Client: A methionine sits on a helix in the middle of this site, with charged side chains nearby. The target is a thioesterase from a Rhodospirillaceae bacterium: MTEKEYPSRRNFSFFVDIPTRWMDSDVYGHVNNVEYYSYIDTAVNMHLVKKVMLNPNTASVFGVVAETGCKFFKEIQHPDIVEAGIRVMRIGNSSVTYQVALFRHSDGSLAALGHFVHVYVDRKTRRPKTVPDAFRGELNKLIT

The starting binder is this nanobody: EVQLVESGGGLVQAGGSLRLSCVASGITLGNGLNAWYRQPPGNERDWVATILRGVTEYADSVKGRFTVSRDNAKNTLYLQMNSLEPEDTATYYCWDMGNGIWGQGTLVTVSS

Computed backbone of the complex, before any changes:
Amino acid sequence: MTEKEYPSRRNFSFFVDIPTRWMDSDVYGHVNNVEYYSYIDTAVNMHLVKKVMLNPNTASVFGVVAETGCKFFKEIQHPDIVEAGIRVMRIGNSSVTYQVALFRHSDGSLAALGHFVHVYVDRKTRRPKTVPDAFRGELNKLIT
Amino acid sequence: EVQLVESGGGLVQAGGSLRLSCVASGITLGNGLNAWYRQPPGNERDWVATILRGVTEYADSVKGRFTVSRDNAKNTLYLQMNSLEPEDTATYYCWDMGNGIWGQGTLVTVSS
């Protein structure tokens, strides 16, 4: 019998701190499950902006979300900070698969673990494009 | 018609402040990724600040002096610029990543 092993904070090398908002909460006072996907998306895109999308002329190629999913472990309550850690599990020719861990700042616990797949496309034609070398270089730094 | 229109630029003395606005029409800014870039005279366009879902990031050269924010009720992105320096002189551009569109820019001139 094999127990599933979840990653720890040390497995992630890039983090984004995402403050919860009052409006994230459902009627029971907990962050709505749909917002977890928003946190995942935010972490991936903030890494790209910060590391690779500084030059607007390279913005003709961008990632379209091909797949995302999330396993929920703990509820998050406002106010808190979501510490979103990302790592790259695989870089394909035109796709990148991330793992994203959402930790609660309040107690350091893992609240959710998700996957997120970008397929890189030309912005105008929407045809798949090879992951640009500059993107690939930065994404390789997230493979752990 | 989809467009972003910047305003609020002008001439200001070093140490002064300006607030730039970027009004979106034909699209909703929402929780999307919006950014400010600037192009100093004779130079390339440089990233200044980004907001996505309320999370913000800044270029090192403006961190602590500039604040990006968004008012979804007015469909408007803002850049509050404090402690302005002559090196902040540039044309400032608003950008929407989702639609890949730019504003036409607003000129900020910081005199010493």
């Amino acid at each position: 019998m094999t127990e599933k092993e979840y990653p720890s904070r040390r497995n992630f090398s890039f983090f984004v701190d995402i403050p919860t908002r009052w409006m994230d909460s459902d009627v029971y006072g907990h962050v709505n499950n749909v917002e977890y996907y928003s946190y995942i998306d935010t972490a991936v895109n903030m890494h790209l902006v910060k590391k690779v999308m500084l030059n607007p002329n390279t913005a003709s190629v961008f990632g379209v979300v091909a797949e995302t999913g999330c396993k929920f472990f703990k509820e998050i309550q406002h106010p808190d900070i979501v510490e979103a850690g990302i790592r790259v599990m695989r870089i394909g020719n035109s796709s990148v698969t991330y793992q994203v861990a959402l930790f609660r700042h309040s107690d350091g616990s893992l609240a959710a673990l998700g996957h997120f797949v970008h397929v890189y496309v030309d912005r105008k034609t929407r045809r798949p494009k090879t992951v640009p070398d500059a993107f690939r270089g930065e994404l390789n730094k997230l493979i752990t | 018609e989809v467009q972003l229109v910047e305003s609020g630029g002008g001439l200001v003395q070093a140490g002064g402040s300006l607030r730039l606005s970027c009004v979106a029409s034909g699209i909703t800014l929402g929780n999307g990724l919006n950014a400010w870039y600037r192009q100093p005279p004779g130079n390339e366009r440089d990233w200044v600040a980004t907001i996505l879902r309320g999370v913000t990031e800044y270029a090192d050269s403006v961190k602590g002096r500039f604040t990006v924010s968004r008012d979804n009720a007015k469909n408007t992105l803002y850049l509050q610029m404090n402690s302005l320096e002559p090196e902040d002189t540039a044309t400032y551009y608003c950008w929407d990543m989702g639609n890949g569109i730019w504003g036409q820019g607003t000129l900020v001139t910081v005199s010493s």

Consultant: That is our first reference, the design to beat. Numbering is sequential along each chain, not by an antibody scheme. Every structure and outcome here is computed, not measured.

Client: Assume L52F/R53S is introduced in the binder's CDR2. Is binding predicted to drop?

Consultant: Yes, it is predicted to drop sharply. Leu52 rests against the target's Thr42 and Met46, while Arg53 forms salt bridges with its Asp24 and Glu35. The variant has no reliable pose. Phenylalanine may crowd the helix, and serine lacks arginine's reach.

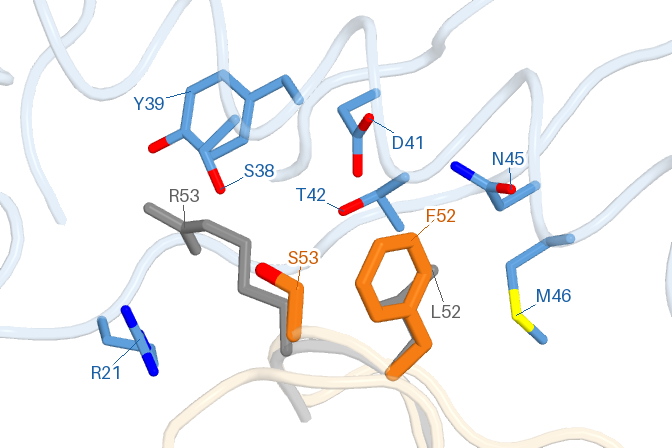
L52F/R53S overlaid on the reference pose, with old side chains gray, new ones orange and target residues, including Ser38, Thr42 and Met46, blue. In every panel, a dashed line is a polar contact in that particular model; only those that persist from model to model count as bonds in the text.

Client: Is L52Y/R53F/M97Y bad news for binding?

Consultant: Yes, predicted binding suffers badly, and no clear pose emerges. Rings replace both CDR2 residues and CDR3's Met97, which lies against target Met53. Together they may be too bulky.

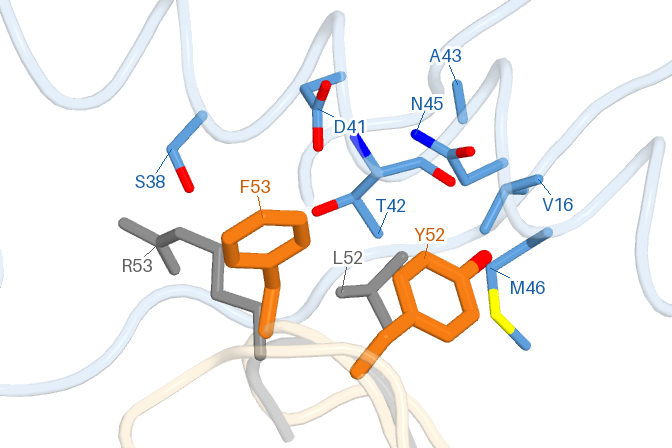
L52Y/R53F overlaid on the reference pose, near target Ser38, Thr42 and Met46.

Client: Could V55D/G100A weaken the interaction?

Consultant: Yes, it is expected to weaken it greatly. Binder Val55 nestles against the target's Ile18, Thr42 and Met46, whereas Gly100 only grazes its Arg123. The new pose is uncertain, but a charge on that greasy patch is plausibly costly.

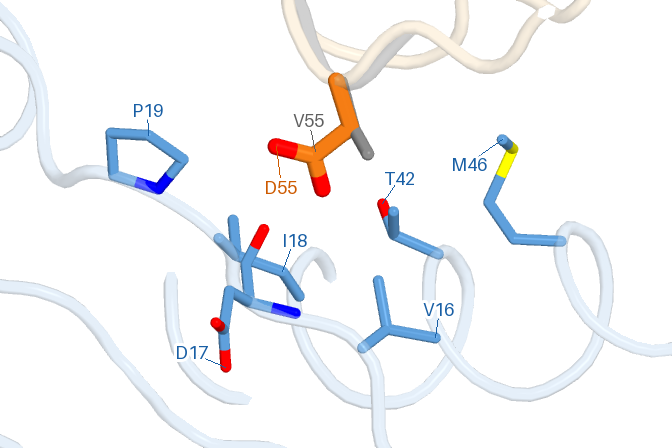
V55D overlaid on the reference pose, near target Ile18, Thr42 and Met46.

Client: What is the expected affinity change for L52T/R53Y/G100D?

Consultant: A large predicted decrease, with no dependable pose. Threonine offers the target helix less nonpolar surface than leucine, tyrosine cannot form salt bridges, and aspartate restricts a flexible CDR3 position. Any could contribute.

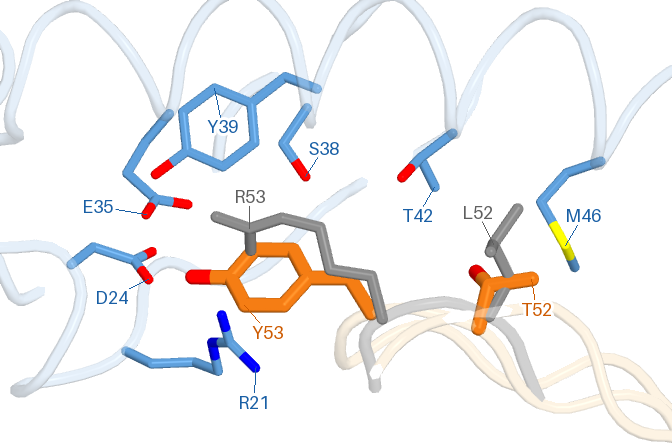
L52T/R53Y overlaid on the reference pose, near target Asp24, Glu35 and Thr42.

Client: Is the V55T/G98D variant a stronger binder than the reference?

Consultant: No, it is predicted to be far weaker and cannot be placed reliably. Threonine keeps valine's shape but brings a hydroxyl to the target's Ile18 and Met46, which may prefer hydrocarbon. Replacing Gly98, at the edge of target Arg123, could also matter.

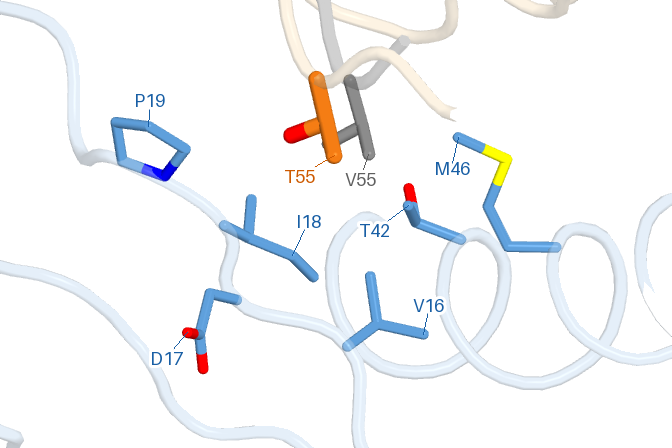
V55T with target Ile18, Thr42 and Met46.

Client: Assume R53N/W95I/G100S is introduced. Is binding predicted to drop?

Consultant: Yes, steeply, and the modelled pose is unresolved. Asparagine lacks Arg53's length and charge. Binder Trp95 and Gly100 hardly meet the target, so any effect there may come through CDR3's shape.

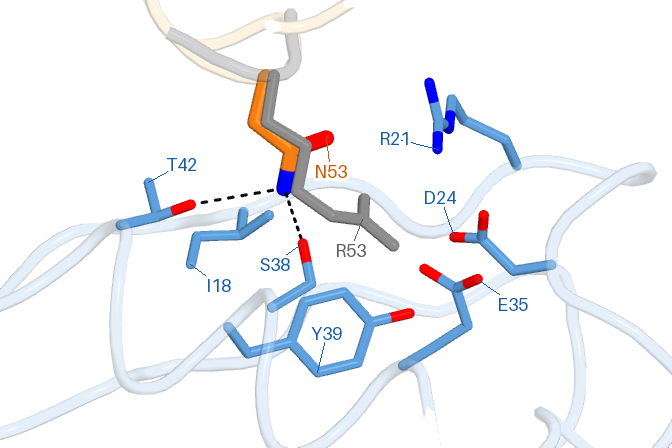
R53N with target Arg21, Asp24, Glu35 and Ser38.

Client: Frankly, is M97F/N99Y bad news?

Consultant: Yes, computed binding suffers heavily. Binder Met97 leans on target Met53, and Asn99 just brushes target Arg123. Rigid rings may fit poorly here, though there is no trustworthy pose to show it.

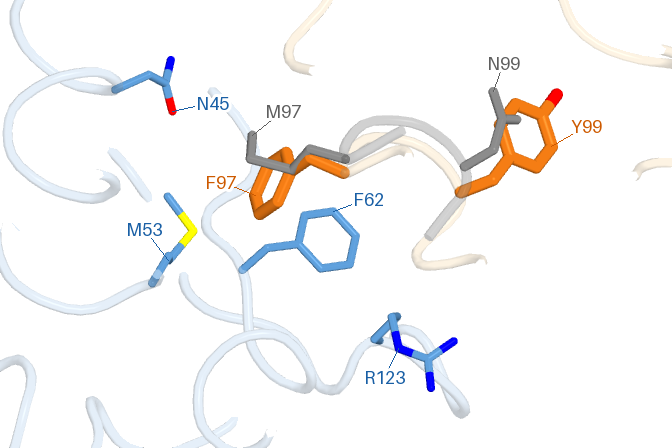
M97F/N99Y with target Asn45, Met53, Phe62 and Arg123.

Client: Could G54H/M97Q/N99H weaken the interaction?

Consultant: Unlikely; it is predicted to strengthen it greatly, and this becomes the reference. Where Gly54 has no steady contact, His54 hydrogen-bonds to the target's Pro19 backbone and lies against its Arg21. Gln97 trades contact with target Met53 for a hydrogen bond to Asn45, keeping its backbone bond to Arg123. His99 stays peripheral.

Elsewhere, binder Arg53 gains a salt bridge to target Asp41, while binder Asn31 and Tyr37 lose hydrogen bonds. The new polar contacts probably help, but no swap can be credited alone.

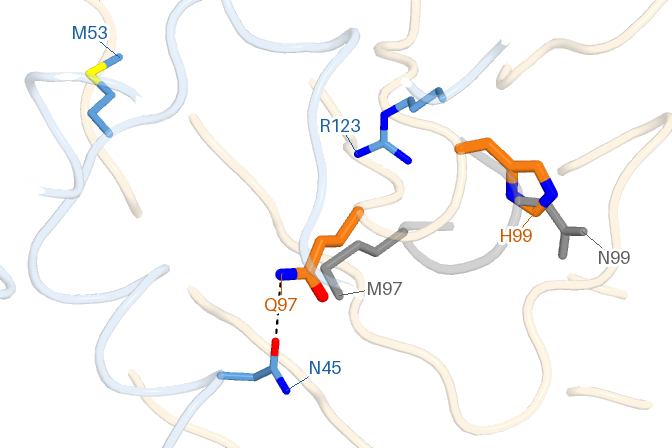
M97Q/N99H with target Asn45, Met53 and Arg123.

Client: What affinity change is expected for R53D/H54Q/V55L?

Consultant: A large decrease is expected, with a shifted pose. Asp53 pairs with target Arg21 in place of the bridge to Asp41. Gln54 loses the bond to target Pro19, Leu55 loses target Ile18, and Gln97 releases target Arg123. The new salt bridge apparently cannot compensate.

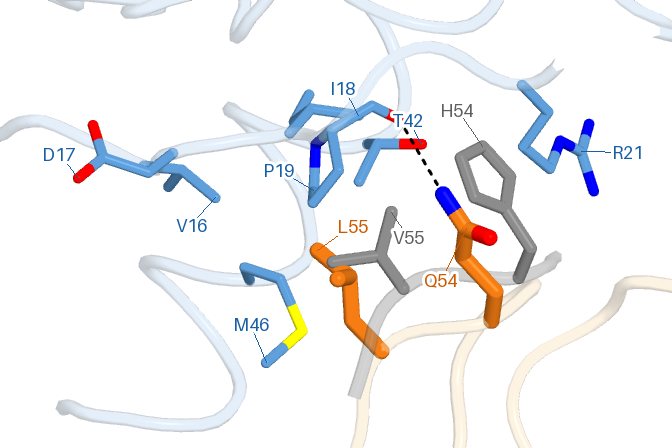
H54Q/V55L with target Ile18, Pro19, Arg21 and Met46.

Client: Does L33Y/L52S/Q97E bind more strongly than the reference?

Consultant: No, it is modelled as much weaker, without a convincing pose. Leu33 in CDR1 covers the target's Asn45 and Val49, where tyrosine may be too large. Serine offers target Thr42 less surface, and glutamate turns Asn45's neutral partner into a charged one.

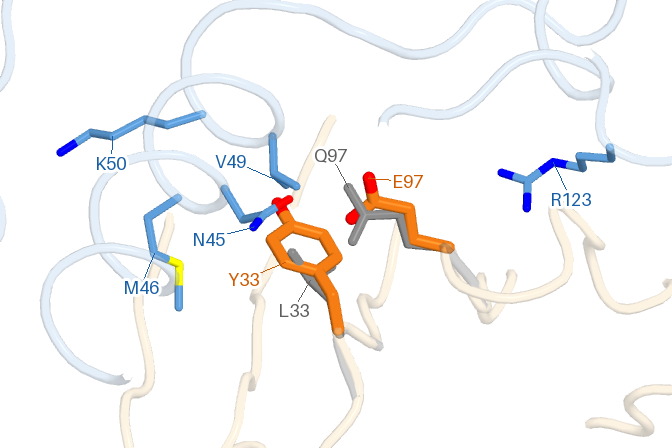
L33Y/Q97E overlaid on the reference pose, near target Asn45, Val49 and Arg123.

Client: Assume H54N/Q97F/H99Y goes in. Is binding predicted to drop?

Consultant: Yes, the predicted drop is large and the placement uncertain. Phenylalanine cannot reproduce Gln97's hydrogen bond to target Asn45, and asparagine may fall short of the target's Pro19 backbone.

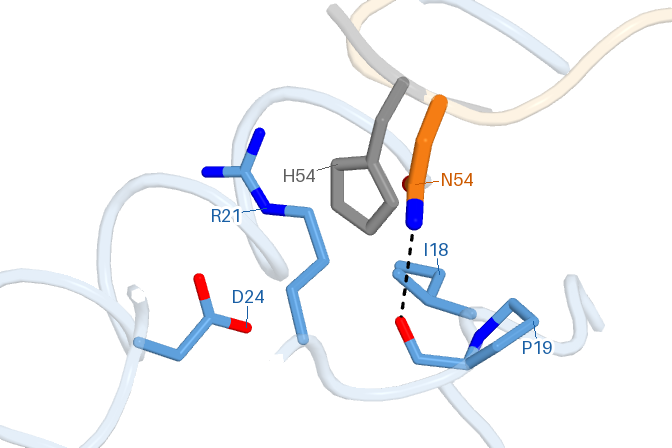
H54N with target Ile18, Pro19 and Arg21.

Client: Is L33H/R53F bad news for binding?

Consultant: No, the prediction is neutral, and the reference stays. In a shifted pose, His33 keeps target Val49 but loses Asn45. Phe53 gives up the bridge to target Asp41 and settles against Ile18, Ser38, Tyr39 and Thr42. Packing can apparently substitute for charge at binder position 53, at least in this combination.

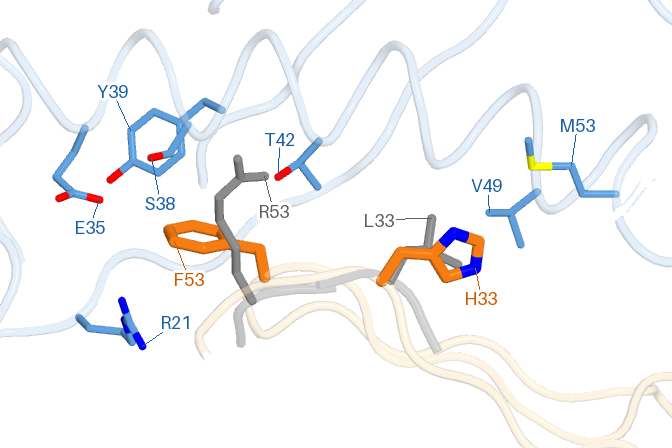
L33H/R53F with target Ser38, Tyr39, Thr42 and Val49.

Client: Could E57L/G98K weaken the interaction?

Consultant: Unlikely; it is predicted to strengthen it, so both swaps join the reference. Glu57's salt bridge to target Lys50 gives way to leucine lying against Lys50 and Met46. Lysine's long hydrocarbon stem may explain why leucine suits this spot. Lys98 keeps glycine's backbone bond to target Arg123, and binder Tyr37 regains its bond to the target's Met53 backbone. Either swap could be responsible.

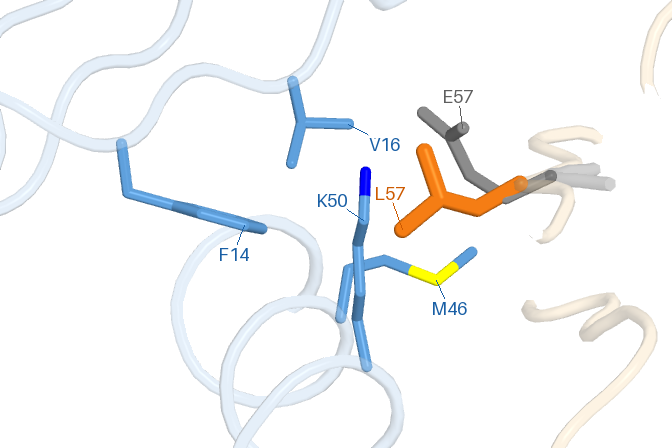
E57L with target Phe14, Val16, Met46 and Lys50.

Client: What is the expected affinity change for L33D/R53A?

Consultant: A large computed decrease, with no settled pose. Aspartate puts a charge where leucine meets the target's nonpolar Val49, a likely penalty. Alanine probably also forfeits Arg53's remaining contact with target Ser38.

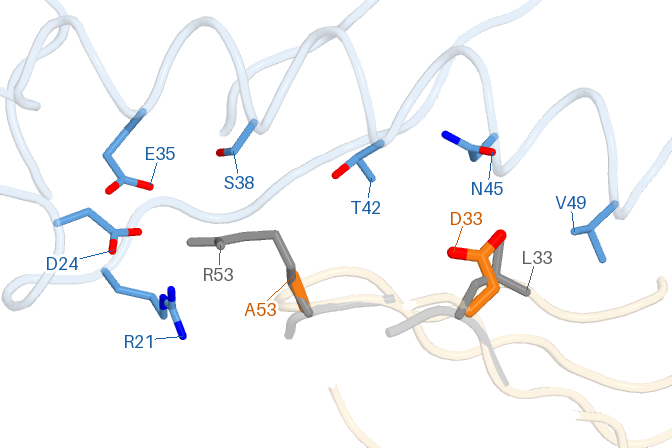
L33D/R53A overlaid on the reference pose, near target Ser38, Asn45 and Val49.

Client: Is L33I/L52G/Y58Q stronger than the reference?

Consultant: No, it is predicted to be far weaker. Ile33 exchanges target Val49 for Met46, Gly52 loses target Thr42, and Gln58 loses a faint touch on target Lys50. Binder His54 also moves from the target's Pro19 and Arg21 to Ile18 and Ser38, suggesting that CDR2 rearranges.

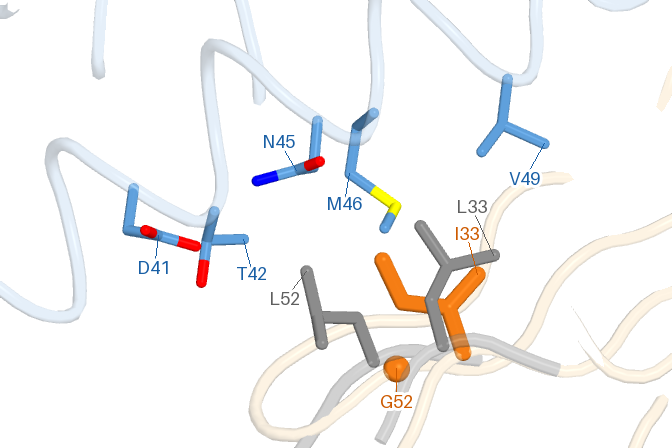
L33I/L52G with target Thr42, Asn45, Met46 and Val49.

Client: Assume L33F/K98N is introduced. Is binding predicted to drop?

Consultant: Yes, it is predicted to drop, though not drastically. Phe33 still meets the target's Asn45 and Val49, and Asn98 retains the backbone bond to its Arg123. Binder Trp47 trades target Lys50 for Leu54, but the contacts don't clearly explain the loss.

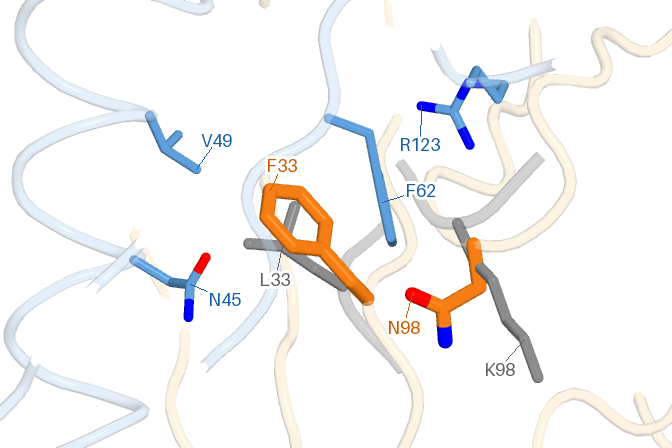
L33F/K98N with target Asn45, Val49 and Arg123.

Client: Is L52S/H54Y/G100D bad news?

Consultant: Yes, predicted binding suffers severely, leaving no credible pose. Serine may give up leucine's contact with target Thr42, and tyrosine may not fit histidine's place beside target Pro19. Gly100 only skims the target, so its role is unclear.

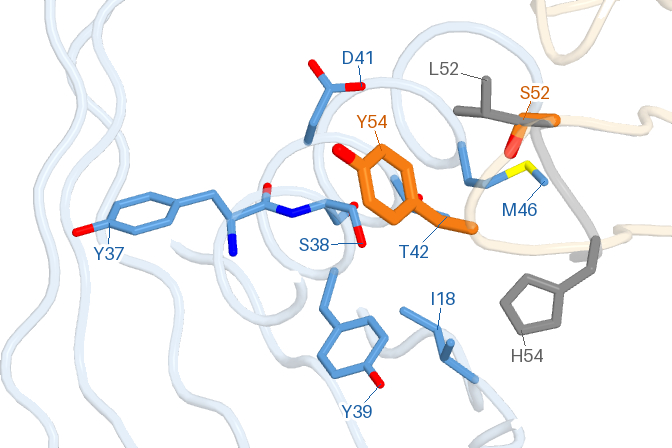
L52S/H54Y overlaid on the reference pose, near target Ile18, Ser38 and Thr42.

Client: Which design comes out best overall?

Consultant: The one carrying G54H/E57L/M97Q/G98K/N99H, with a confidently modelled interface and far better predicted binding than the start: EVQLVESGGGLVQAGGSLRLSCVASGITLGNGLNAWYRQPPGNERDWVATILRHVTLYADSVKGRFTVSRDNAKNTLYLQMNSLEPEDTATYYCWDQKHGIWGQGTLVTVSS

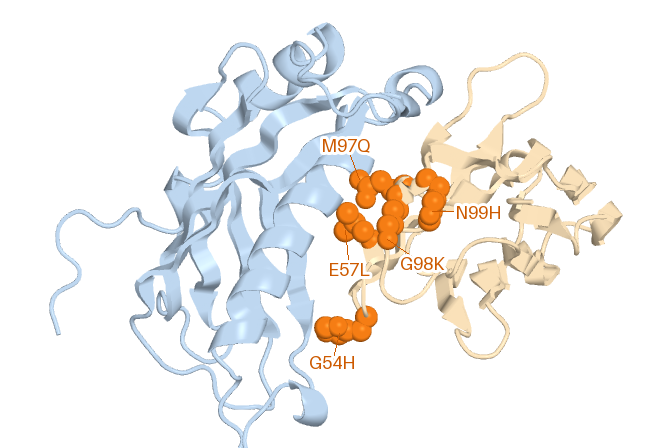
The final complex, with the target pale blue, the binder pale orange and side chains that differ from the start as orange spheres.

Client: What does this target want from a binder?

Consultant: The predictions favor medium-sized nonpolar side chains along the target helix bearing Thr42, Met46, Val49 and Lys50. Binder Leu33, Leu52, Val55 and Leu57 supply them, supported by Trp47 and Thr50. Around that patch they favor hydrogen bonds: His54 to the target's Pro19 backbone, Gln97 to its Asn45, Tyr37 to its Met53 backbone, and the CDR3 backbone to its Arg123. Binder position 53 seems to want a large side chain, not necessarily a charged one.

They disfavor variants that replace Leu52, Val55 or Gly100, shorten residue 53, or put an acid at 33 or an aromatic ring at 97. Since every variant combines swaps, each of these preferences remains an inference.